Sequence changes in a minibinder modelled against a Cellulophaga DUF7079 protein

The target was a DUF7079 family protein from Cellulophaga, or possibly one domain of it. Its site was mostly helical, with nonpolar and aromatic side chains interspersed with lysines. The binder was a 66-residue miniprotein that faced this surface with two helices.

Target sequence: MEERLPVWKALSEMYLDTELYDYDYDQIAKTLAASGFTSKELKEIDLYEVFPVCAKNLLSTAGIWNGFNDDYLYKTCKKAYLHKNNIFFKRKIKLLSYLFSSTRKKNWAALDNRLKRSS

Starting binder sequence: DSEEDEEDEALFRAFVRAAFELLDEDMDADDEDDDEKRRKEENDYKLVMILVALALYFLRRRRSRQ

Modelled complex:
Amino acid sequence: MEERLPVWKALSEMYLDTELYDYDYDQIAKTLAASGFTSKELKEIDLYEVFPVCAKNLLSTAGIWNGFNDDYLYKTCKKAYLHKNNIFFKRKIKLLSYLFSSTRKKNWAALDNRLKRSS
Amino acid sequence: DSEEDEEDEALFRAFVRAAFELLDEDMDADDEDDDEKRRKEENDYKLVMILVALALYFLRRRRSRQ
């Protein structure tokens, strides 16, 4: 569980109401690379543990821009994590994620290149 | 007209927000309680209906733009 906390925080940066630059992706990827999770595992953590918690921030006109509150983030990502073996929960998330496919592709293209260099 | 586009966008955002609210309720439900299991099943049905409505909205919008 504790190994996931830095991963959740780093991935949540992609849901802030602010533009991400190369420096930001570098810092996110550095944290993800240090986690010990594979790129495939990191993508699953993002989709099923962070996205259901943070993605609604992308719908806000005045969304959170300087960082999600740590206590809120960790408690709610833990709830999503506890449902990770529920196929109906995951199916609902997957379908909802298609509404955000453009943003998710952009972010993961930037992260994948950096993670390949780290492995 | 642009007014119809603004109403369509607001409706879209409302449906997506409602879908996330149902997902939040799903995460908070106690699976050991029979009443909460029934409510979770009802919320699953509602979420599916929201997603179908969104899909039909996009298909209708693409056709009317031809």

All structures and binding effects described here were computed, not measured. Each candidate was made from the best design so far, called the reference, and compared with it. The starting binder was the first reference. Replacements always refer to binder residues.

Candidate 1. F20H + K40T altered both helices. Binder F20, in helix 1, lay against target F51, P52, A55, K56, L59, L96 and F100, while K40, in helix 2, only grazed target H83 and N86. Predicted binding was weaker, and the replacements were dropped. The binder could not be placed reliably, so its new contacts were unknown. A smaller, more polar ring may have suited this largely nonpolar patch poorly, although K40T could have contributed.

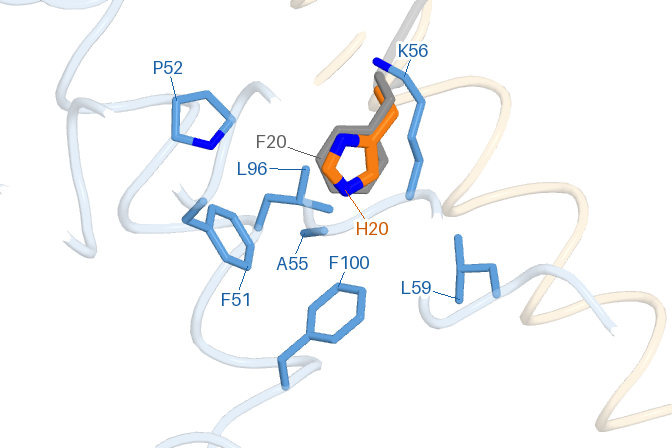
F20H is shown with target F51, P52, A55, K56, L59, L96 and F100, with the old side chain in gray, the new one in orange and target residues in blue. Each close-up shows one of several predicted models, with close polar atoms joined by dashes; the text goes by what most predictions agree on, which may be fewer bonds.

Candidate 2. F20H + L54I paired the same histidine with a change at binder L54, a helix 2 residue in marginal contact with target L99. The candidate underperformed in silico and was set aside. Its position on the target was again uncertain. A similar result with a different partner pointed to F20H as the likelier cause, without isolating it.

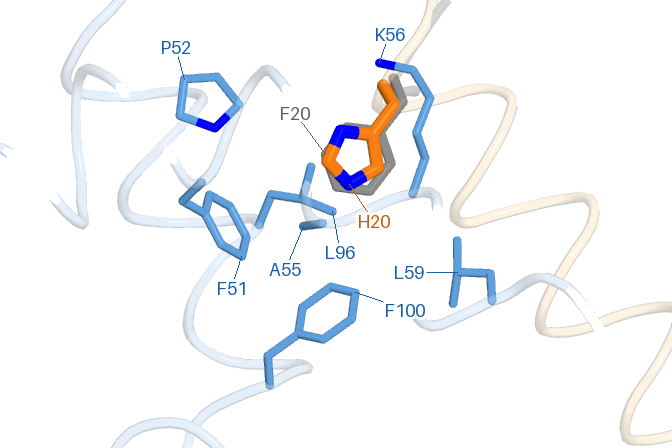
F20H is shown among target F51, P52, A55, K56, L59, L96 and F100.

Candidate 3. V16A + D24N changed two helix 1 residues. Binder V16 rested on target L59, L99 and F100, and D24 formed a salt bridge with target K56. Predicted binding was about the same, and the reference stood. A16 reached only target L59, and the uncharged N24 just brushed target P52, V53 and K56. The lost contacts apparently mattered little in this background, unless the two effects offset each other.

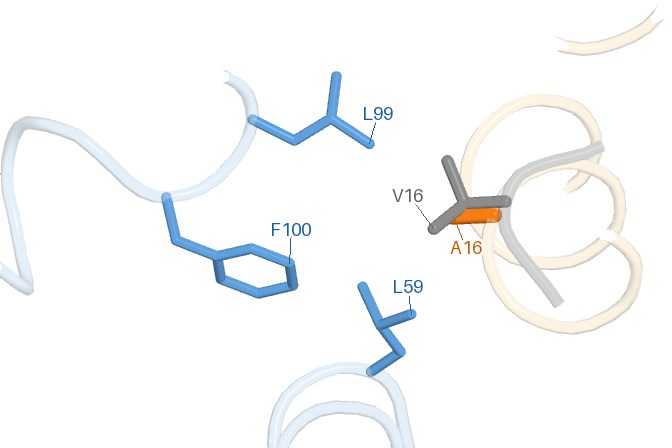
V16A is shown beside target L59, L99 and F100.

Candidate 4. A19E + F20I replaced binder A19, which touched target L96, and the neighboring phenylalanine on the nonpolar patch. This was a poorer predicted binder and was not kept. No dependable complex emerged. Glutamate would put a charge beside a leucine, and isoleucine lacks the broad face of an aromatic ring, so either could have been responsible.

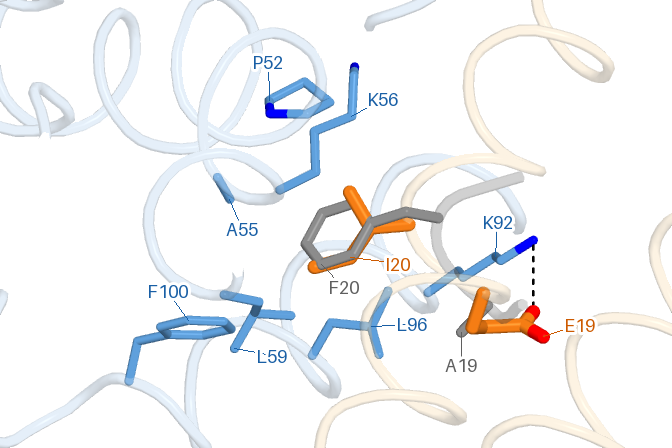
F20I and A19E are shown with target P52, A55, K56, L59, K92, L96 and F100.

Candidate 5. F20I + L23M combined that isoleucine with a change one helical turn along, where binder L23 sat against target P52, F89 and I93. The candidate came out behind in the prediction, leaving the reference unchanged. Its binding mode was unresolved. Both new side chains were hydrophobic, which suggested that shape mattered here as well as nonpolar character.

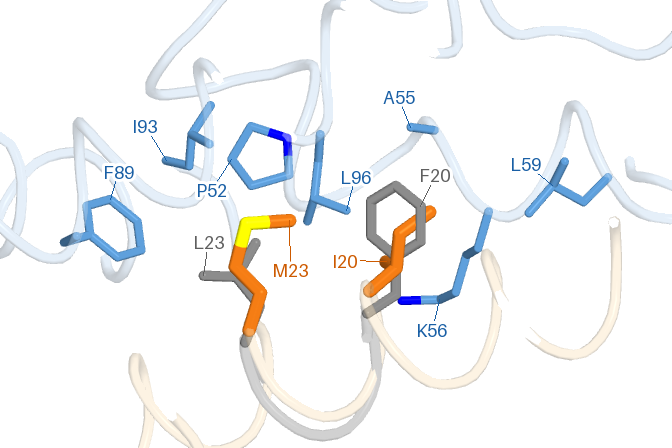
F20I and L23M are shown with target P52, A55, K56, L59, F89, I93 and L96.

Candidate 6. R17Q + F20W enlarged the ring at binder position 20 and removed the charge of R17, which lightly touched target K56, L59 and S60. The candidate performed about as well as the reference in silico and was not adopted. Tryptophan might have preserved some aromatic coverage, but the modelled placement was too uncertain to show it.

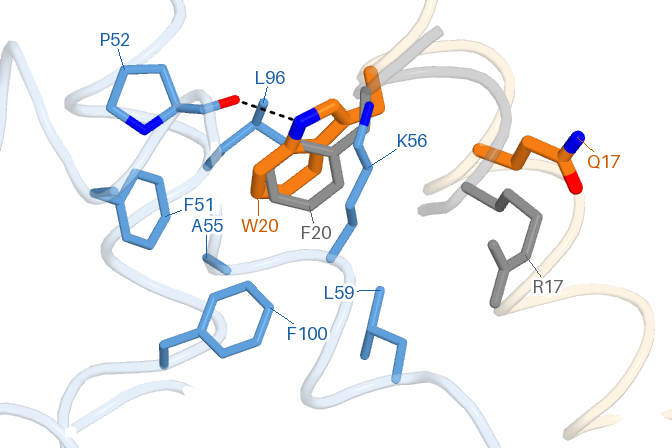
F20W and R17Q are shown with target F51, P52, A55, K56, L59, L96 and F100.

Candidate 7. F20V + D44T shortened the side chain at binder position 20 and replaced D44, in helix 2, which lay against target K92 and formed a salt bridge with it. The pair was predicted to diminish binding and was discarded. No trustworthy arrangement was obtained. Valine may have covered too little of the patch, and both new residues branch at the beta carbon, which tends to disfavor helices.

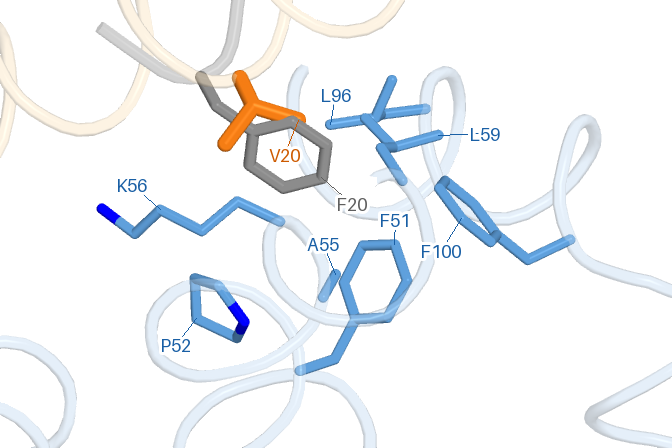
F20V is shown facing target F51, P52, A55, K56, L59, L96 and F100.

Candidate 8. A19K + L54I left F20 intact and changed binder A19, next to target L96, and L54, at the fringe of target L99. Predicted binding was weaker, so neither was retained. The complex could not be modelled with confidence. As with glutamate, a long charged side chain may have been ill suited beside target L96, though L54I had also appeared in an earlier weaker candidate.

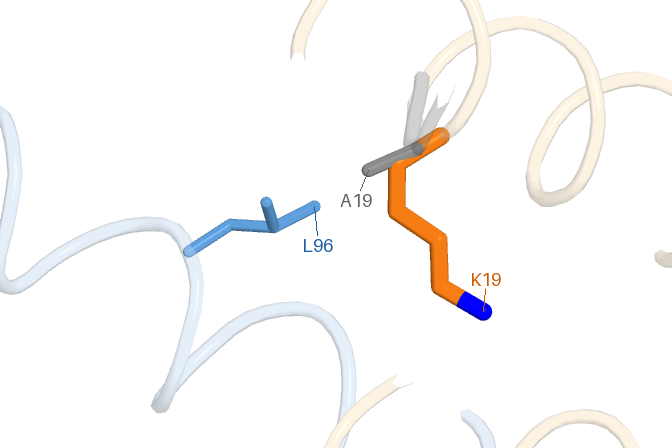
A19K is shown next to target L96.

Candidate 9. A19L + F20Q put a larger nonpolar residue at the binder's contact with target L96 and a polar one in place of the ring. The prediction was roughly level with the reference, which remained in place. Without a reliable placement, contacts could not explain the result. Leucine might have made up for some lost nonpolar surface, and the tie cautioned against treating F20 as indispensable.

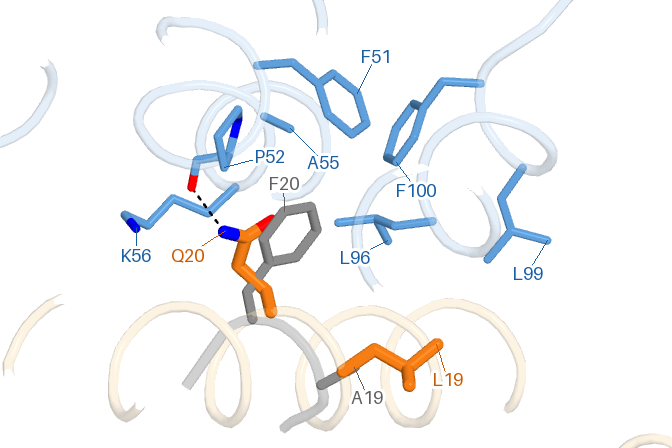
F20Q and A19L are shown with target F51, P52, A55, K56, L96, L99 and F100.

Candidate 10. K40R + D44N changed two helix 2 residues: binder K40, which skimmed target H83 and N86, and D44, the salt-bridge partner of target K92. The candidate far outperformed the reference in silico and took its place. R40 made no persistent target contact, N44 only grazed target K92, and binder L47 lost its contact with that lysine. In helix 1, binder R17 now lay against target L59 and hydrogen bonded to its backbone, while the backbone of binder D26 hydrogen bonded to target H83. The local contacts did not explain the gain. The binder may have settled differently as a whole, and neither replacement could be credited alone.

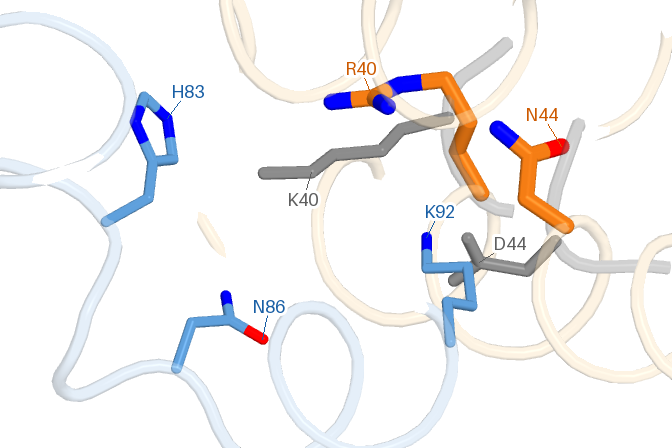
D44N and K40R are shown with target H83, N86 and K92.

Candidate 11. F12W + V16N enlarged binder F12, a helix 1 residue in faint contact with target L59, and made V16 polar where it met target L59, L99 and F100. The pair was predicted to diminish binding and was not carried forward. W12 leaned on target L59, N16 kept the valine's neighbors, and binder A55 gained contact with target L99. Burying an amide among nonpolar groups may have carried a cost that alanine had avoided, although the tryptophan could also have been at fault.

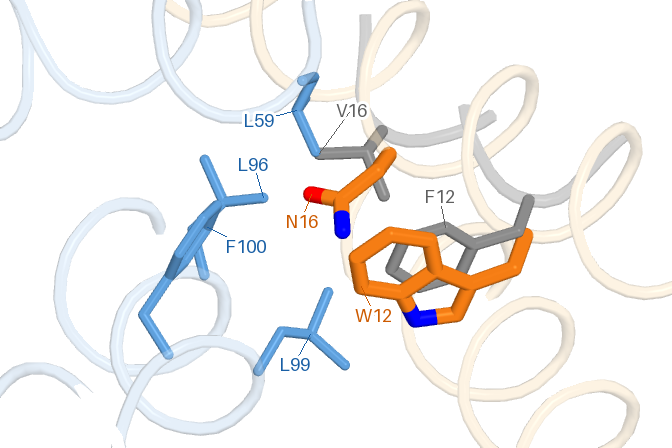
V16N and F12W are shown with target L59, L96, L99 and F100.

Candidate 12. Y45I + A55F removed one aromatic residue from helix 2 and added another. Binder Y45 lay across target F88, R91, K92 and L95, while binder A55 only just reached target L99. The result was a far poorer predicted binder and was rejected. Neither new residue held a target contact. Binder N44 moved against target K92, but binder V48 lost that lysine, and binder V52 and L56 lost target L99. Much of helix 2 seemed to have disengaged, perhaps because the tyrosine had anchored it or because F55 was too bulky.

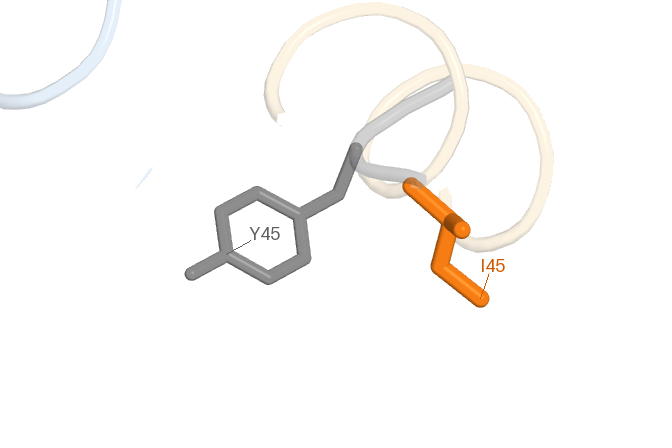
Y45I is shown with the old binder laid onto the new pose, with no target residue close enough to be drawn.

Candidate 13. E41Y + L56F introduced two rings into helix 2. Binder E41 hydrogen bonded to target N86 and touched target F88, and binder L56 rested on target L99. Predicted binding was essentially unchanged, and the reference was kept. Y41 lay against target N86 and F88 without the hydrogen bond, and F56 reached target Y98 as well as L99. Binder V52 and A55 gained contacts with target L96 and L99, respectively. The extra packing may merely have balanced the lost polar interaction.

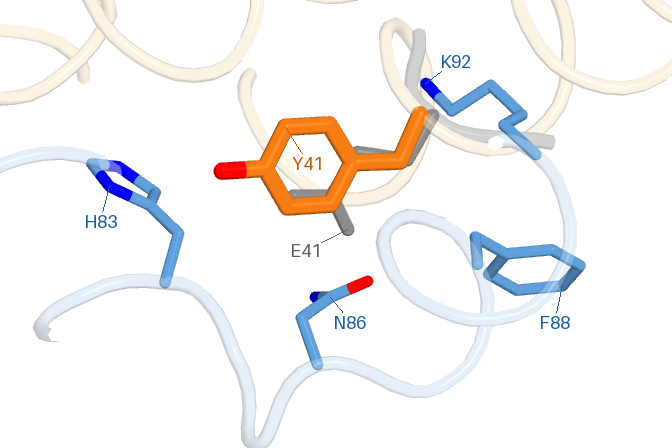
E41Y is shown with target H83, N86, F88 and K92.

Candidate 14. A19Y + D26I placed bulkier side chains in helix 1. Binder A19 touched target L96, while D26 formed a salt bridge with target K92 and a backbone hydrogen bond with target H83. The candidate came out far behind in the prediction and was dropped. It had no well-defined position on the target. Tyrosine may have crowded the space that alanine occupied, and isoleucine offered the lysine no polar partner.

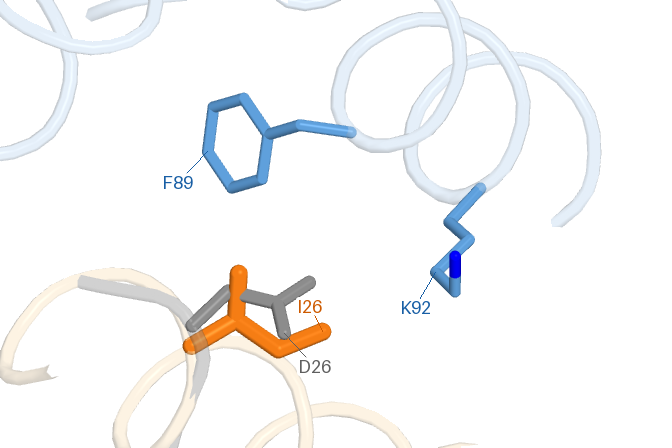
D26I is shown near target F89 and K92.

Candidate 15. D26S + L59Q replaced the same aspartate, which engaged target K92 and H83, and binder L59, a helix 2 residue without lasting target contact. Predicted binding was stronger, and this became the reference. S26 hydrogen bonded to target K92, as binder N44 now did too, and Q59 brushed target L99. Binder M27 gained contact with target H83 and binder V52 with target L96, while binder A19 lost target L96. Serine, unlike isoleucine, remained a polar partner for the lysine, which may have sufficed without a charge. Its effect was not separated from that of L59Q.

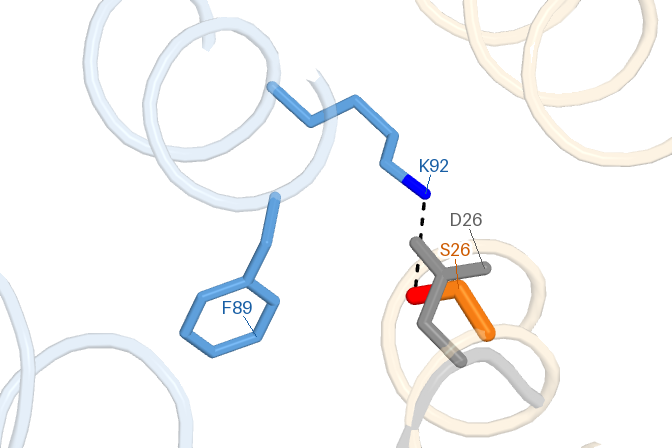
D26S is shown near target F89 and K92.

Candidate 16. R17M + K37A removed two positive charges. In the reference, binder R17 made only light contact with target K56, L59 and S60, and K37, in helix 2, had no consistent target partner. The pair was predicted to boost binding and was adopted. M17 settled against target K56 and L59, while A37 stayed clear of the target. Binder R13 and F20 lost their packing against target L59, and binder M27 lost target K79. Methionine plausibly suited the leucine and the lysine's hydrocarbon stem without repelling its charge, although K37A may have helped indirectly.

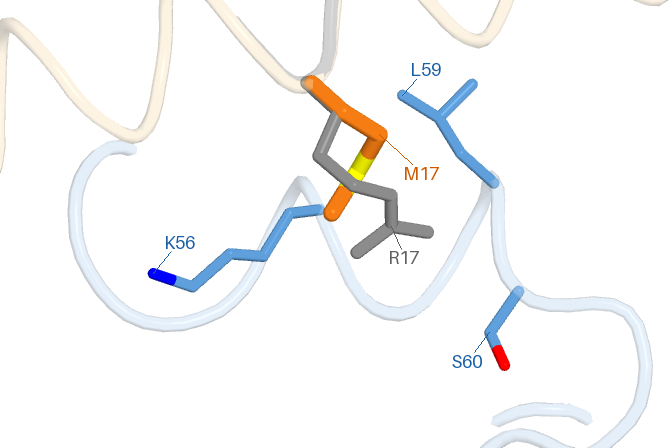
R17M is shown with target K56, L59 and S60.

The best design overall was candidate 16, which carried R17M + D26S + K37A + K40R + D44N + L59Q. It was a far better predicted binder than the starting design, and its interface was modelled with confidence.

Final binder sequence: DSEEDEEDEALFRAFVMAAFELLDESMDADDEDDDEARRREENNYKLVMILVALALYFQRRRRSRQ

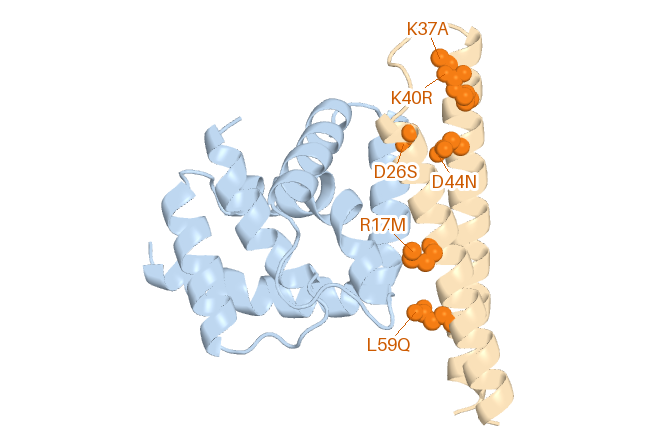
The whole final complex is shown with the target in pale blue, the binder in pale orange and the side chains that differ from the start as orange spheres.

The predictions favored nonpolar coverage from both binder helices. In helix 1, V16 covered target L59, L99 and F100; M17 met target K56 and L59; and the F20 ring covered target F51, A55, K56, L96 and F100. Binder L23 and M27 extended this surface to target P52, A80, F89 and I93. In helix 2, the aromatic Y45 spanned target F88, R91, K92 and L95, and the hydrophobic V48, M49, V52 and L56 continued along target K92, L95, L96, Y98 and L99.

Around this core, the favored design offered target K92 small, neutral hydrogen-bond partners at binder positions 26 and 44. Binder D24 and D28 formed salt bridges with target K56 and K79, binder E41 hydrogen bonded to target N86, and binder R13 to the backbone of target L59. The interactions of D24 and E41 appeared replaceable.

The predictions argued against histidine or branched aliphatic residues at binder position 20, charge or a large ring at 19, a polar residue at 16, isoleucine at 26, and removing Y45 while enlarging position 55. Because every replacement was tested with a partner, these preferences remained inferences.